Nanobody design against a Lysobacter DUF732 protein

The target was a DUF732 domain-containing protein from Lysobacter enzymogenes, possibly a single domain of it, and the binder was a 124-residue nanobody. Every structure and binding outcome here came from computational prediction rather than measurement.

Target sequence: MNARLRTSIPAFSVVALLASASTLAADSYTLTASHFDFTAQDAVARVSQELVEACERRGDAAGQVTVNQIARDPYVYFAEATIVCHRN

Starting nanobody: QVQLVESGGGSVQAGGSLRLSCAASGSLSSFSYLAWFRQAPGKGREGVAVIFGSPSYGDAVKGRFTISQDNAKNTLYLQMNSLKPEDTAMYYCAALSRYYLGGRVYISEENRYWGQGTQVTVSS

The two are predicted to dock like this:
């Protein structure tokens, strides 16, 4: 799977992202990830699975997955998606 | 400008193993994805493996091939196990730099780099 997780904040150190998240303690939050695969269907499926697992690894419930973008060159598909995680 | 050079190809009997290397002239960590493709004579170029964080594999090679990278050596690898005659092809290393504009990813051929290829031949 060719996904990278990021929070709603641009890619900086995990420590900085965690500190920012703590200032807006809400019942839910979002995670964004992307994946490359050889078909659009597989790219979307893989990034969606990674996002669900990321909520669950944090002990939180996985909510809605929204596909933000699909992009293609002749050989590889990129998919980016966002999930809502619900704090337990 | 980035140059990619494959090595490690050769002839091997079915069931054997080979490890391909792709040396890069720049830092591998700066690319959006790194991949291996292959092309048999008279066939289209086929995706073998792609990595961006986690790897993905083409159906024909799942469970037999492993893509990996060593950023300290600026080298991408393809470990090929349980080789079959149908794996015979020219293997190409590829890298792509994407960019963001207005929160969207843009992918174009000007940002994709190819190696020259290394031949793999698998005989019975």

Numbering runs sequentially along each chain, not by an antibody scheme. The site centred on a hydrophobic target surface formed by F36, F38, Y75, V76 and F78, bordered by polar H35, D37, Q69 and D73. The nanobody covered it with Y33 from CDR1, V50 and F52 from CDR2, V105 and I107 from CDR3, and framework residues F37, R45 and W114. This starting sequence served as the working design until a mutant bettered it.

1. S54I probably left the nanobody binding about as tightly. The CDR2 serine had hydrogen-bonded to the backbone of target M1, whereas isoleucine lay against target H35 and E50. Binder I107 also lost touch with target F78, and the exchanges apparently balanced out.

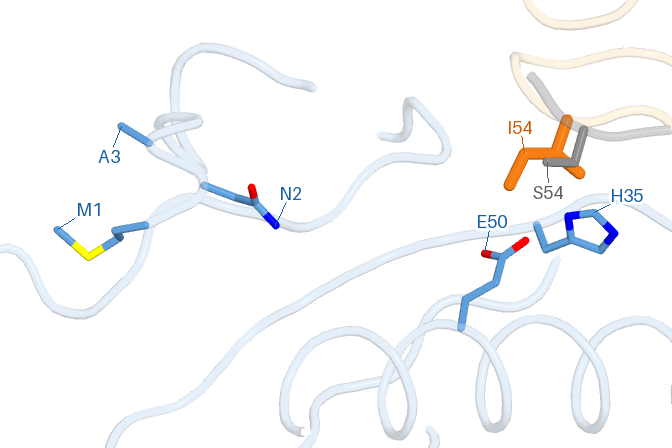
S54I near target M1, H35 and E50, with the old side chain gray, the new one orange and target residues blue. Only one of the repeated predictions is pictured each time, with dashes for its possible hydrogen bonds; some don't hold up in repeat predictions, and the text doesn't count them.

2. The predicted consequence of V105F was preserved binding. This CDR3 position kept its backbone hydrogen bond to target Q69 and its contact with F78, and the ring also reached target F36. Binder S54 and P55 gained hydrogen bonds to target R46, but binder I107 left F78, so the extra bulk may mostly have redistributed the packing.

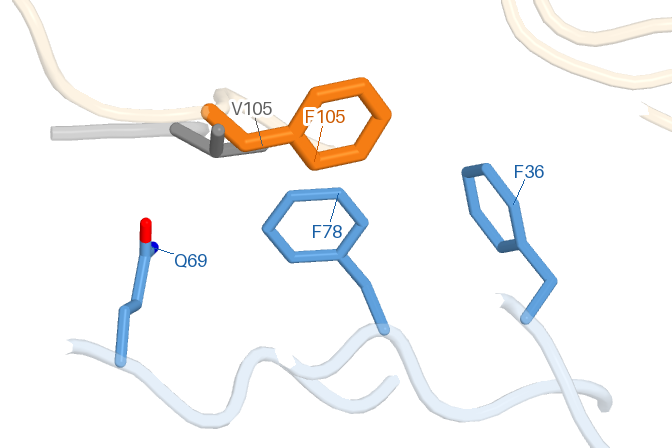
V105F with target F36, Q69 and F78.

3. Predicted affinity after F52I/G53S/I107L was reduced, and the complex could not be modelled reliably. Binder F52 had rested on target F36, G53 had grazed target R4, and I107 had spanned target F36, A71, D73 and F78. With no trustworthy new contacts, the loss could not be assigned to any one edit.

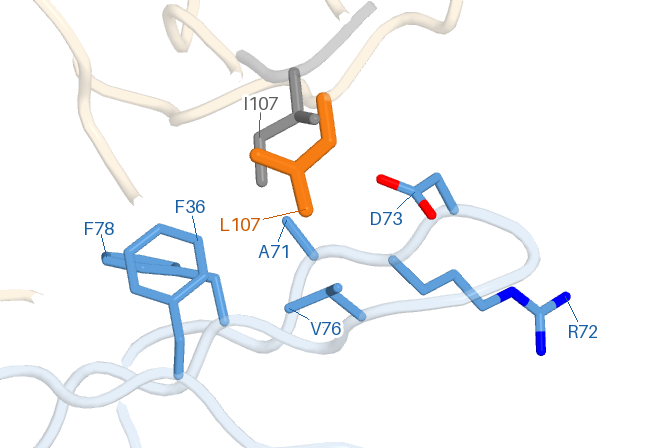
I107L with target F36, A71, D73 and F78.

4. With R98M/V105W/I107F, modelled binding went up. All three edits lay in CDR3. Arginine 98 had only brushed the target, while methionine settled against its F36 and F78. W105 kept the Q69 backbone bond and F78 contact, reached target T7 and hydrogen-bonded to target E80. F107 added target R72 and V76 to the isoleucine's contacts. The nanobody repositioned, gaining CDR2 hydrogen bonds to target H35 and R46 but losing the one from its Y33 to target D73. Fuller coverage of the hydrophobic surface was a plausible cause, though no edit was isolated. This became the working design.

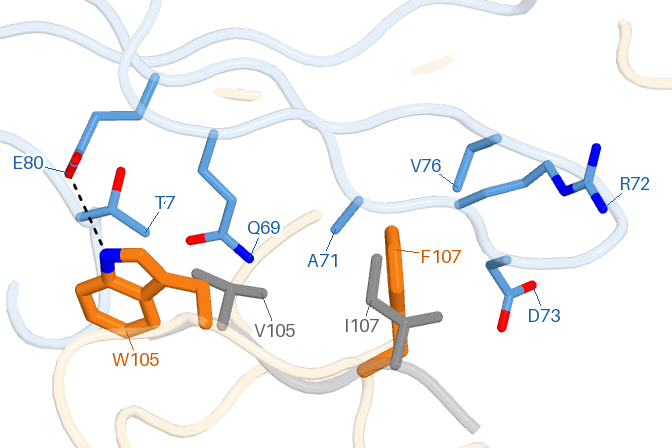
I107F and V105W with target T7, Q69, R72, V76 and E80.

5. S30Y/F107A/R112S probably left the nanobody binding less tightly. Alanine 107 retained only target D73 from the ring's broad footprint, and serine 112 gave up the arginine's salt bridge to that aspartate. Position 30 in CDR1 remained unengaged. Either CDR3 loss could have mattered, and renewed contact between binder Y33 and D73 did not compensate.

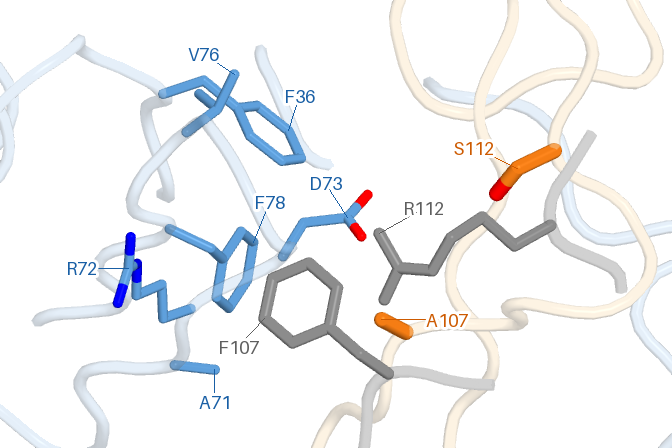
F107A and R112S with target F36, D73, V76 and F78.

6. G58W was predicted to weaken binding. The CDR2 glycine had scarcely met target F38, and tryptophan packed against it, so the direct contact did not explain the loss. Binder E109 came near the similarly charged target D73, and the loop may also have accommodated a large side chain poorly.

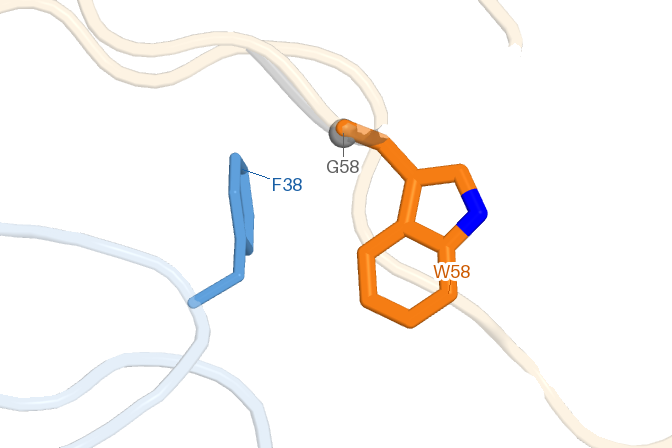
G58W beside target F38, with the old binder laid onto the new pose.

7. Computed affinity after V50I/R104Y/F107Y was reduced. Binder I50 added target V76 to its contacts, and Y104 lay against target Q69 as the arginine had. In a shifted complex, Y107 hydrogen-bonded to the backbone of target R72 and lay along R72, D73 and P74, abandoning F36, A71, V76 and F78. The hydroxyl may have drawn the ring off the hydrophobic surface, although the other edits could have contributed.

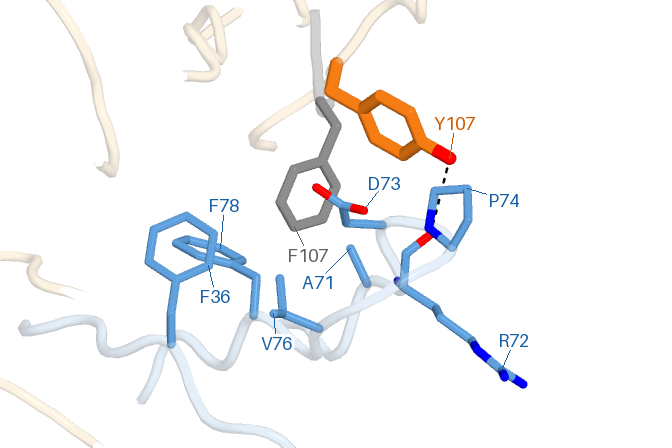
F107Y with target F36, R72, D73, P74 and F78.

8. With S30N/Y33Q/Y57A, predicted binding went down. In CDR1, glutamine 33 still met target F36 but lost the tyrosine's contact with V76, and position 30 stayed free. In CDR2, alanine 57 gave up light contact with target D37 and F38. The nanobody moved, and its S56 lost a hydrogen bond to the target F36 backbone. Removing two aromatic rings plausibly thinned the packing.

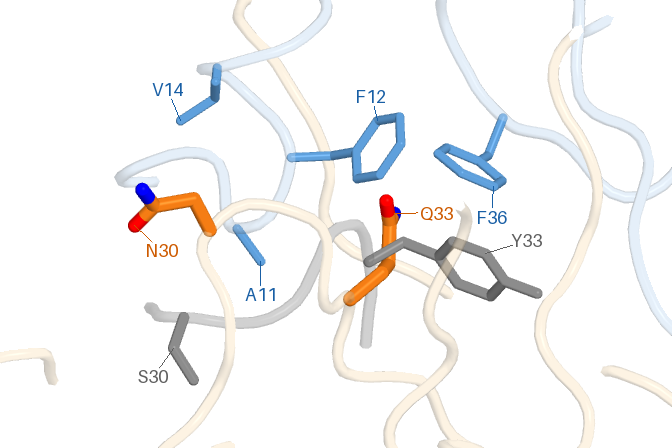
Y33Q and S30N with target A11, F12, V14 and F36, the old binder laid onto the new pose.

9. F31S/S32H/S54L probably left binding about as tight. The two CDR1 positions had been unengaged, and afterwards S31 merely grazed target T7. Leucine 54 could not reproduce the serine's hydrogen bonds to target H35, R46 and E50, suggesting that they contributed little overall. Binder W105 gained target P10, while Y33 lost target V76.

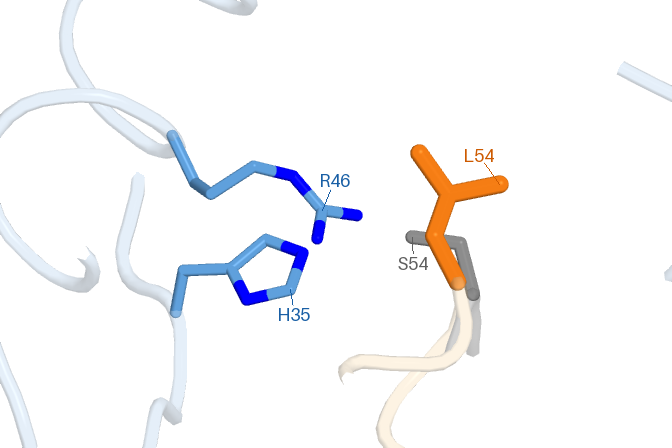
S54L near target H35 and R46, with the old binder laid onto the new pose.

10. The predicted consequence of S30T/Y57W/R112F was greatly weakened binding. Binder T30 just reached target L5, and W57 skimmed target D37 and F38 as the tyrosine had. Phenylalanine 112 lay against target D73 and Y75, replacing the salt bridge, and the nanobody shifted. A nonpolar ring beside an aspartate deprived of its positive partner was the likeliest culprit, though it was not tested alone.

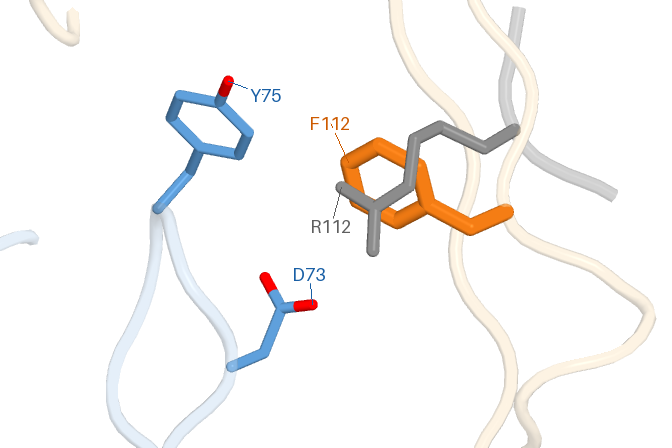
R112F with target D73 and Y75.

11. Modelled affinity after S54K was essentially unchanged. The serine's hydrogen bonds disappeared, and lysine only brushed target H35 and E50, forming no salt bridge with the glutamate. Position 54 again appeared tolerant.

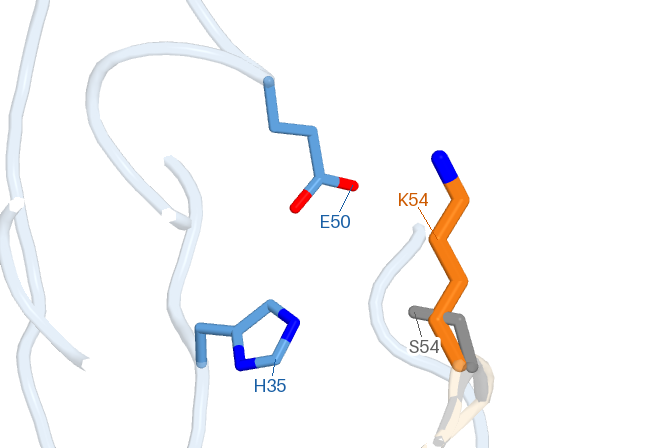
S54K near target H35 and E50, with the old binder laid onto the new pose.

12. With D59N, predicted binding stayed put. The CDR2 aspartate had sat near target D42, and asparagine removed that pairing of negative charges without forming a contact of its own. Binder W105 picked up target P10. Any repulsion had probably been mild.

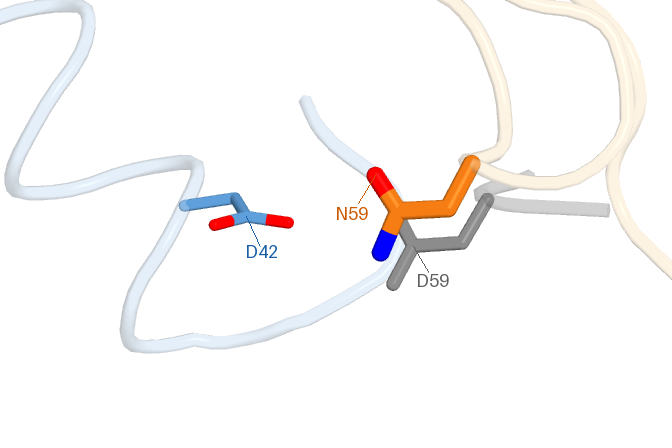
D59N near target D42.

13. W105H probably left the nanobody binding just as tightly. Histidine lost target T7 but kept the backbone bond to Q69, the F78 contact and the hydrogen bond to E80, and also leaned on Q69. Binder Y33 and R112 gained contacts with target D73. A smaller ring able to donate a hydrogen bond seemed sufficient here.

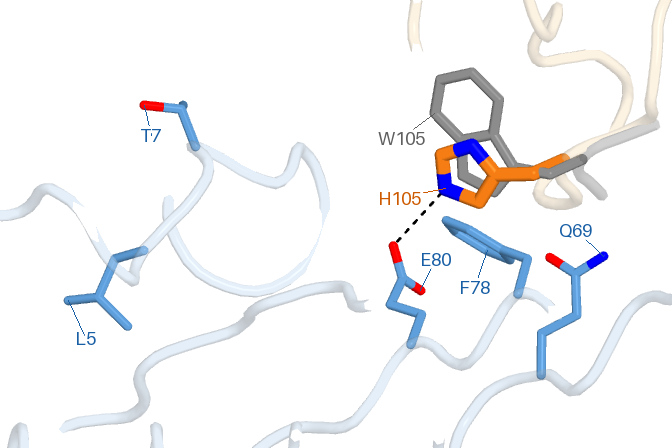
W105H with target T7, Q69, F78 and E80.

14. L28Q/S97F/F107K was predicted to weaken binding. Binder position 28 stayed away from the target, while F97 in CDR3 found target L5. Lysine 107 hydrogen-bonded to the target R72 backbone and lay along R72 and D73, leaving F36, A71, V76 and F78. The nanobody shifted, and its S54 lost bonds to target H35 and R46. As with tyrosine, a polar tip at 107 seemed to favor the edge of the site over its hydrophobic centre.

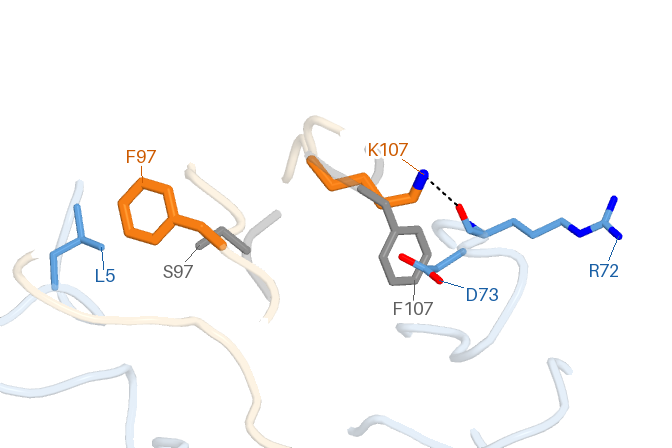
F107K and S97F with target L5, R72 and D73, the old binder laid onto the new pose.

15. Computed affinity after S32D was about the same. Neither serine nor aspartate engaged the target consistently from this CDR1 position, so the new charge presumably faced solvent. Binder W114 lost contact with target Y75 at no evident cost.

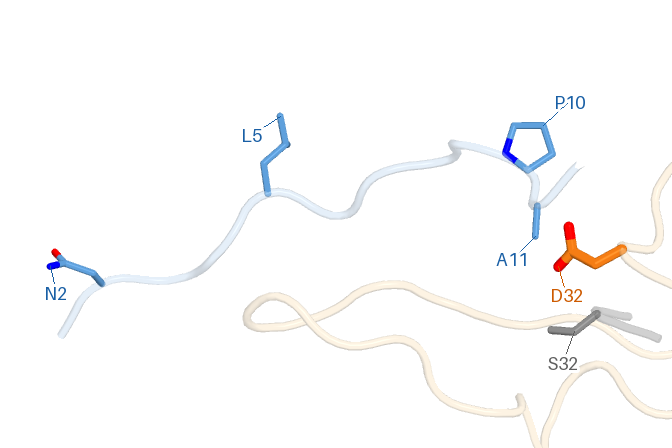
S32D with target N2, L5, P10 and A11.

16. With S29N/S30K/D59A, predicted binding held steady. The two CDR1 positions remained free, and alanine 59 removed the negative charge near target D42. Elsewhere, binder E109 approached target D73 and F107 lost target V76. As with D59N, neutralizing position 59 brought no visible benefit.

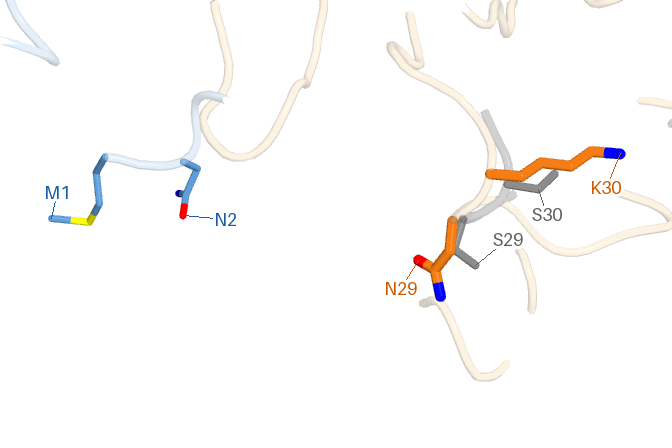
S30K and S29N with target M1 and N2.

17. S30V/S32K/Y57F probably left binding about as tight. Binder V30 stayed clear, K32 reached target F36, and F57 retained the faint contact with target D37 and F38. The complex rearranged, with binder Y33 bonding to target D73 and F107 losing target F36, V76 and F78. The contacts did not readily explain why this was tolerated, which cautioned against relying on the F107 footprint alone.

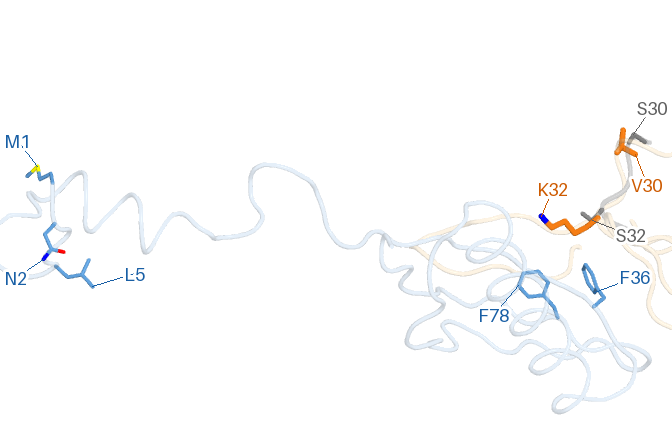
S32K and S30V with target L5, F36 and F78.

18. The predicted consequence of L96Q was strengthened binding. Leucine at the base of CDR3 had made no lasting target contact, and glutamine only grazed target D73. Binder S54 lost its bond to target H35, and F107 lost target V76. The contacts did not account for the gain, though an amide might suit the aspartate's surroundings or alter how the loop sits. This became the working design.

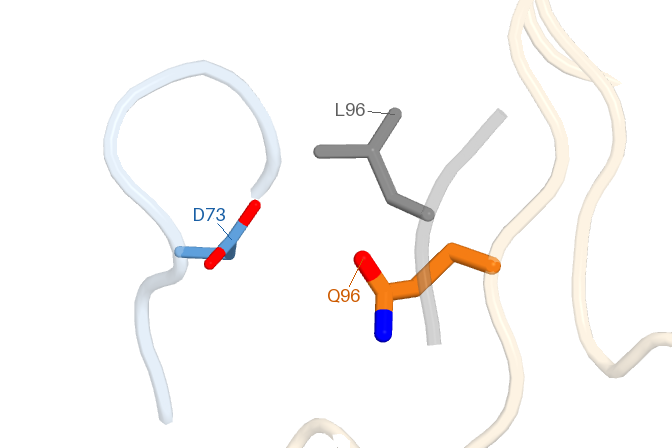
L96Q near target D73.

19. Predicted affinity after F52G/N111D/R112K was improved. Glycine 52 gave up the ring's packing against target F36, leaving light contact with target P10, A11, F12 and F36. Binder position 111 stayed unengaged, and K112 preserved the salt bridge to target D73, which binder E109 also approached. The nanobody shifted, perhaps seating better without the CDR2 ring, but the edits were not separated. All three were carried forward.

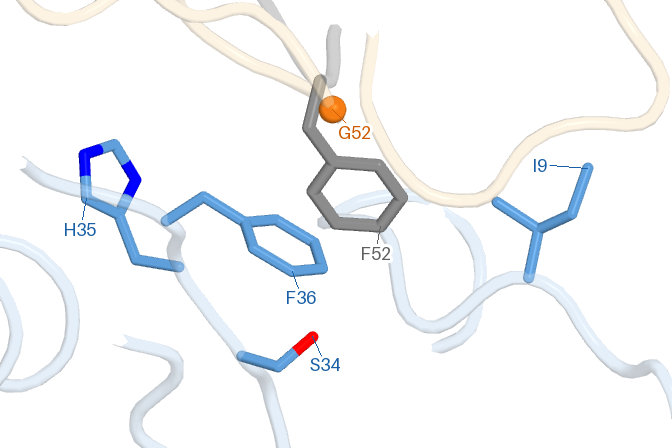
F52G with target I9, S34, H35 and F36.

This last mutant was the best overall, carrying F52G/L96Q/R98M/V105W/I107F/N111D/R112K. Its interface was modelled with confidence, and its predicted binding was far better than the starting nanobody's.

Final nanobody: QVQLVESGGGSVQAGGSLRLSCAASGSLSSFSYLAWFRQAPGKGREGVAVIGGSPSYGDAVKGRFTISQDNAKNTLYLQMNSLKPEDTAMYYCAAQSMYYLGGRWYFSEEDKYWGQGTQVTVSS

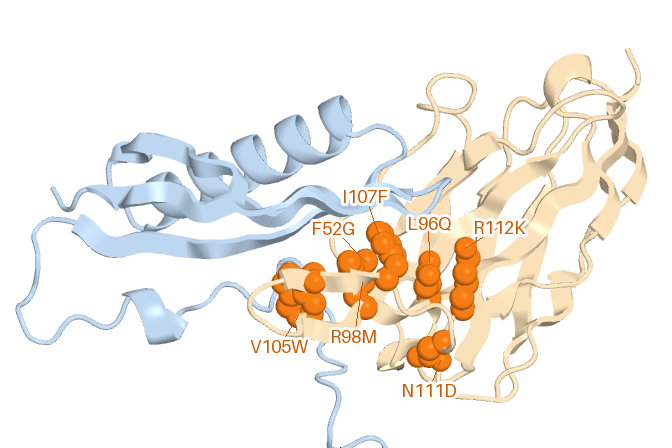
The final complex, with the target pale blue, the binder pale orange and side chains differing from the start as orange spheres.

The predictions favored broad nonpolar coverage of target F36, F38, Y75, V76 and F78. Binder M98 and F107 supplied this from CDR3, alongside Y33, F37 and V50. Phenylalanine was the preferred residue at 107, since mutants carrying alanine, tyrosine or lysine there all fared worse, though always with other edits present. At binder position 105, tryptophan or histidine could cover target F78 and hydrogen-bond to E80 while the backbone held Q69.

Around target D73, the predictions favored a positive partner at binder position 112, either arginine or lysine, and glutamine over leucine at 96. In CDR2, S56 bonded to target H35, D37 and R46, and glycine at 52 belonged to the best combination. Binder positions 32, 54 and 59 accepted varied side chains with little predicted effect. The changes to avoid were tryptophan at 58 and, on the evidence of combined edits, a small or polar-tipped residue at 107, loss of the positive charge at 112, and removal of the rings at 33 and 57 together.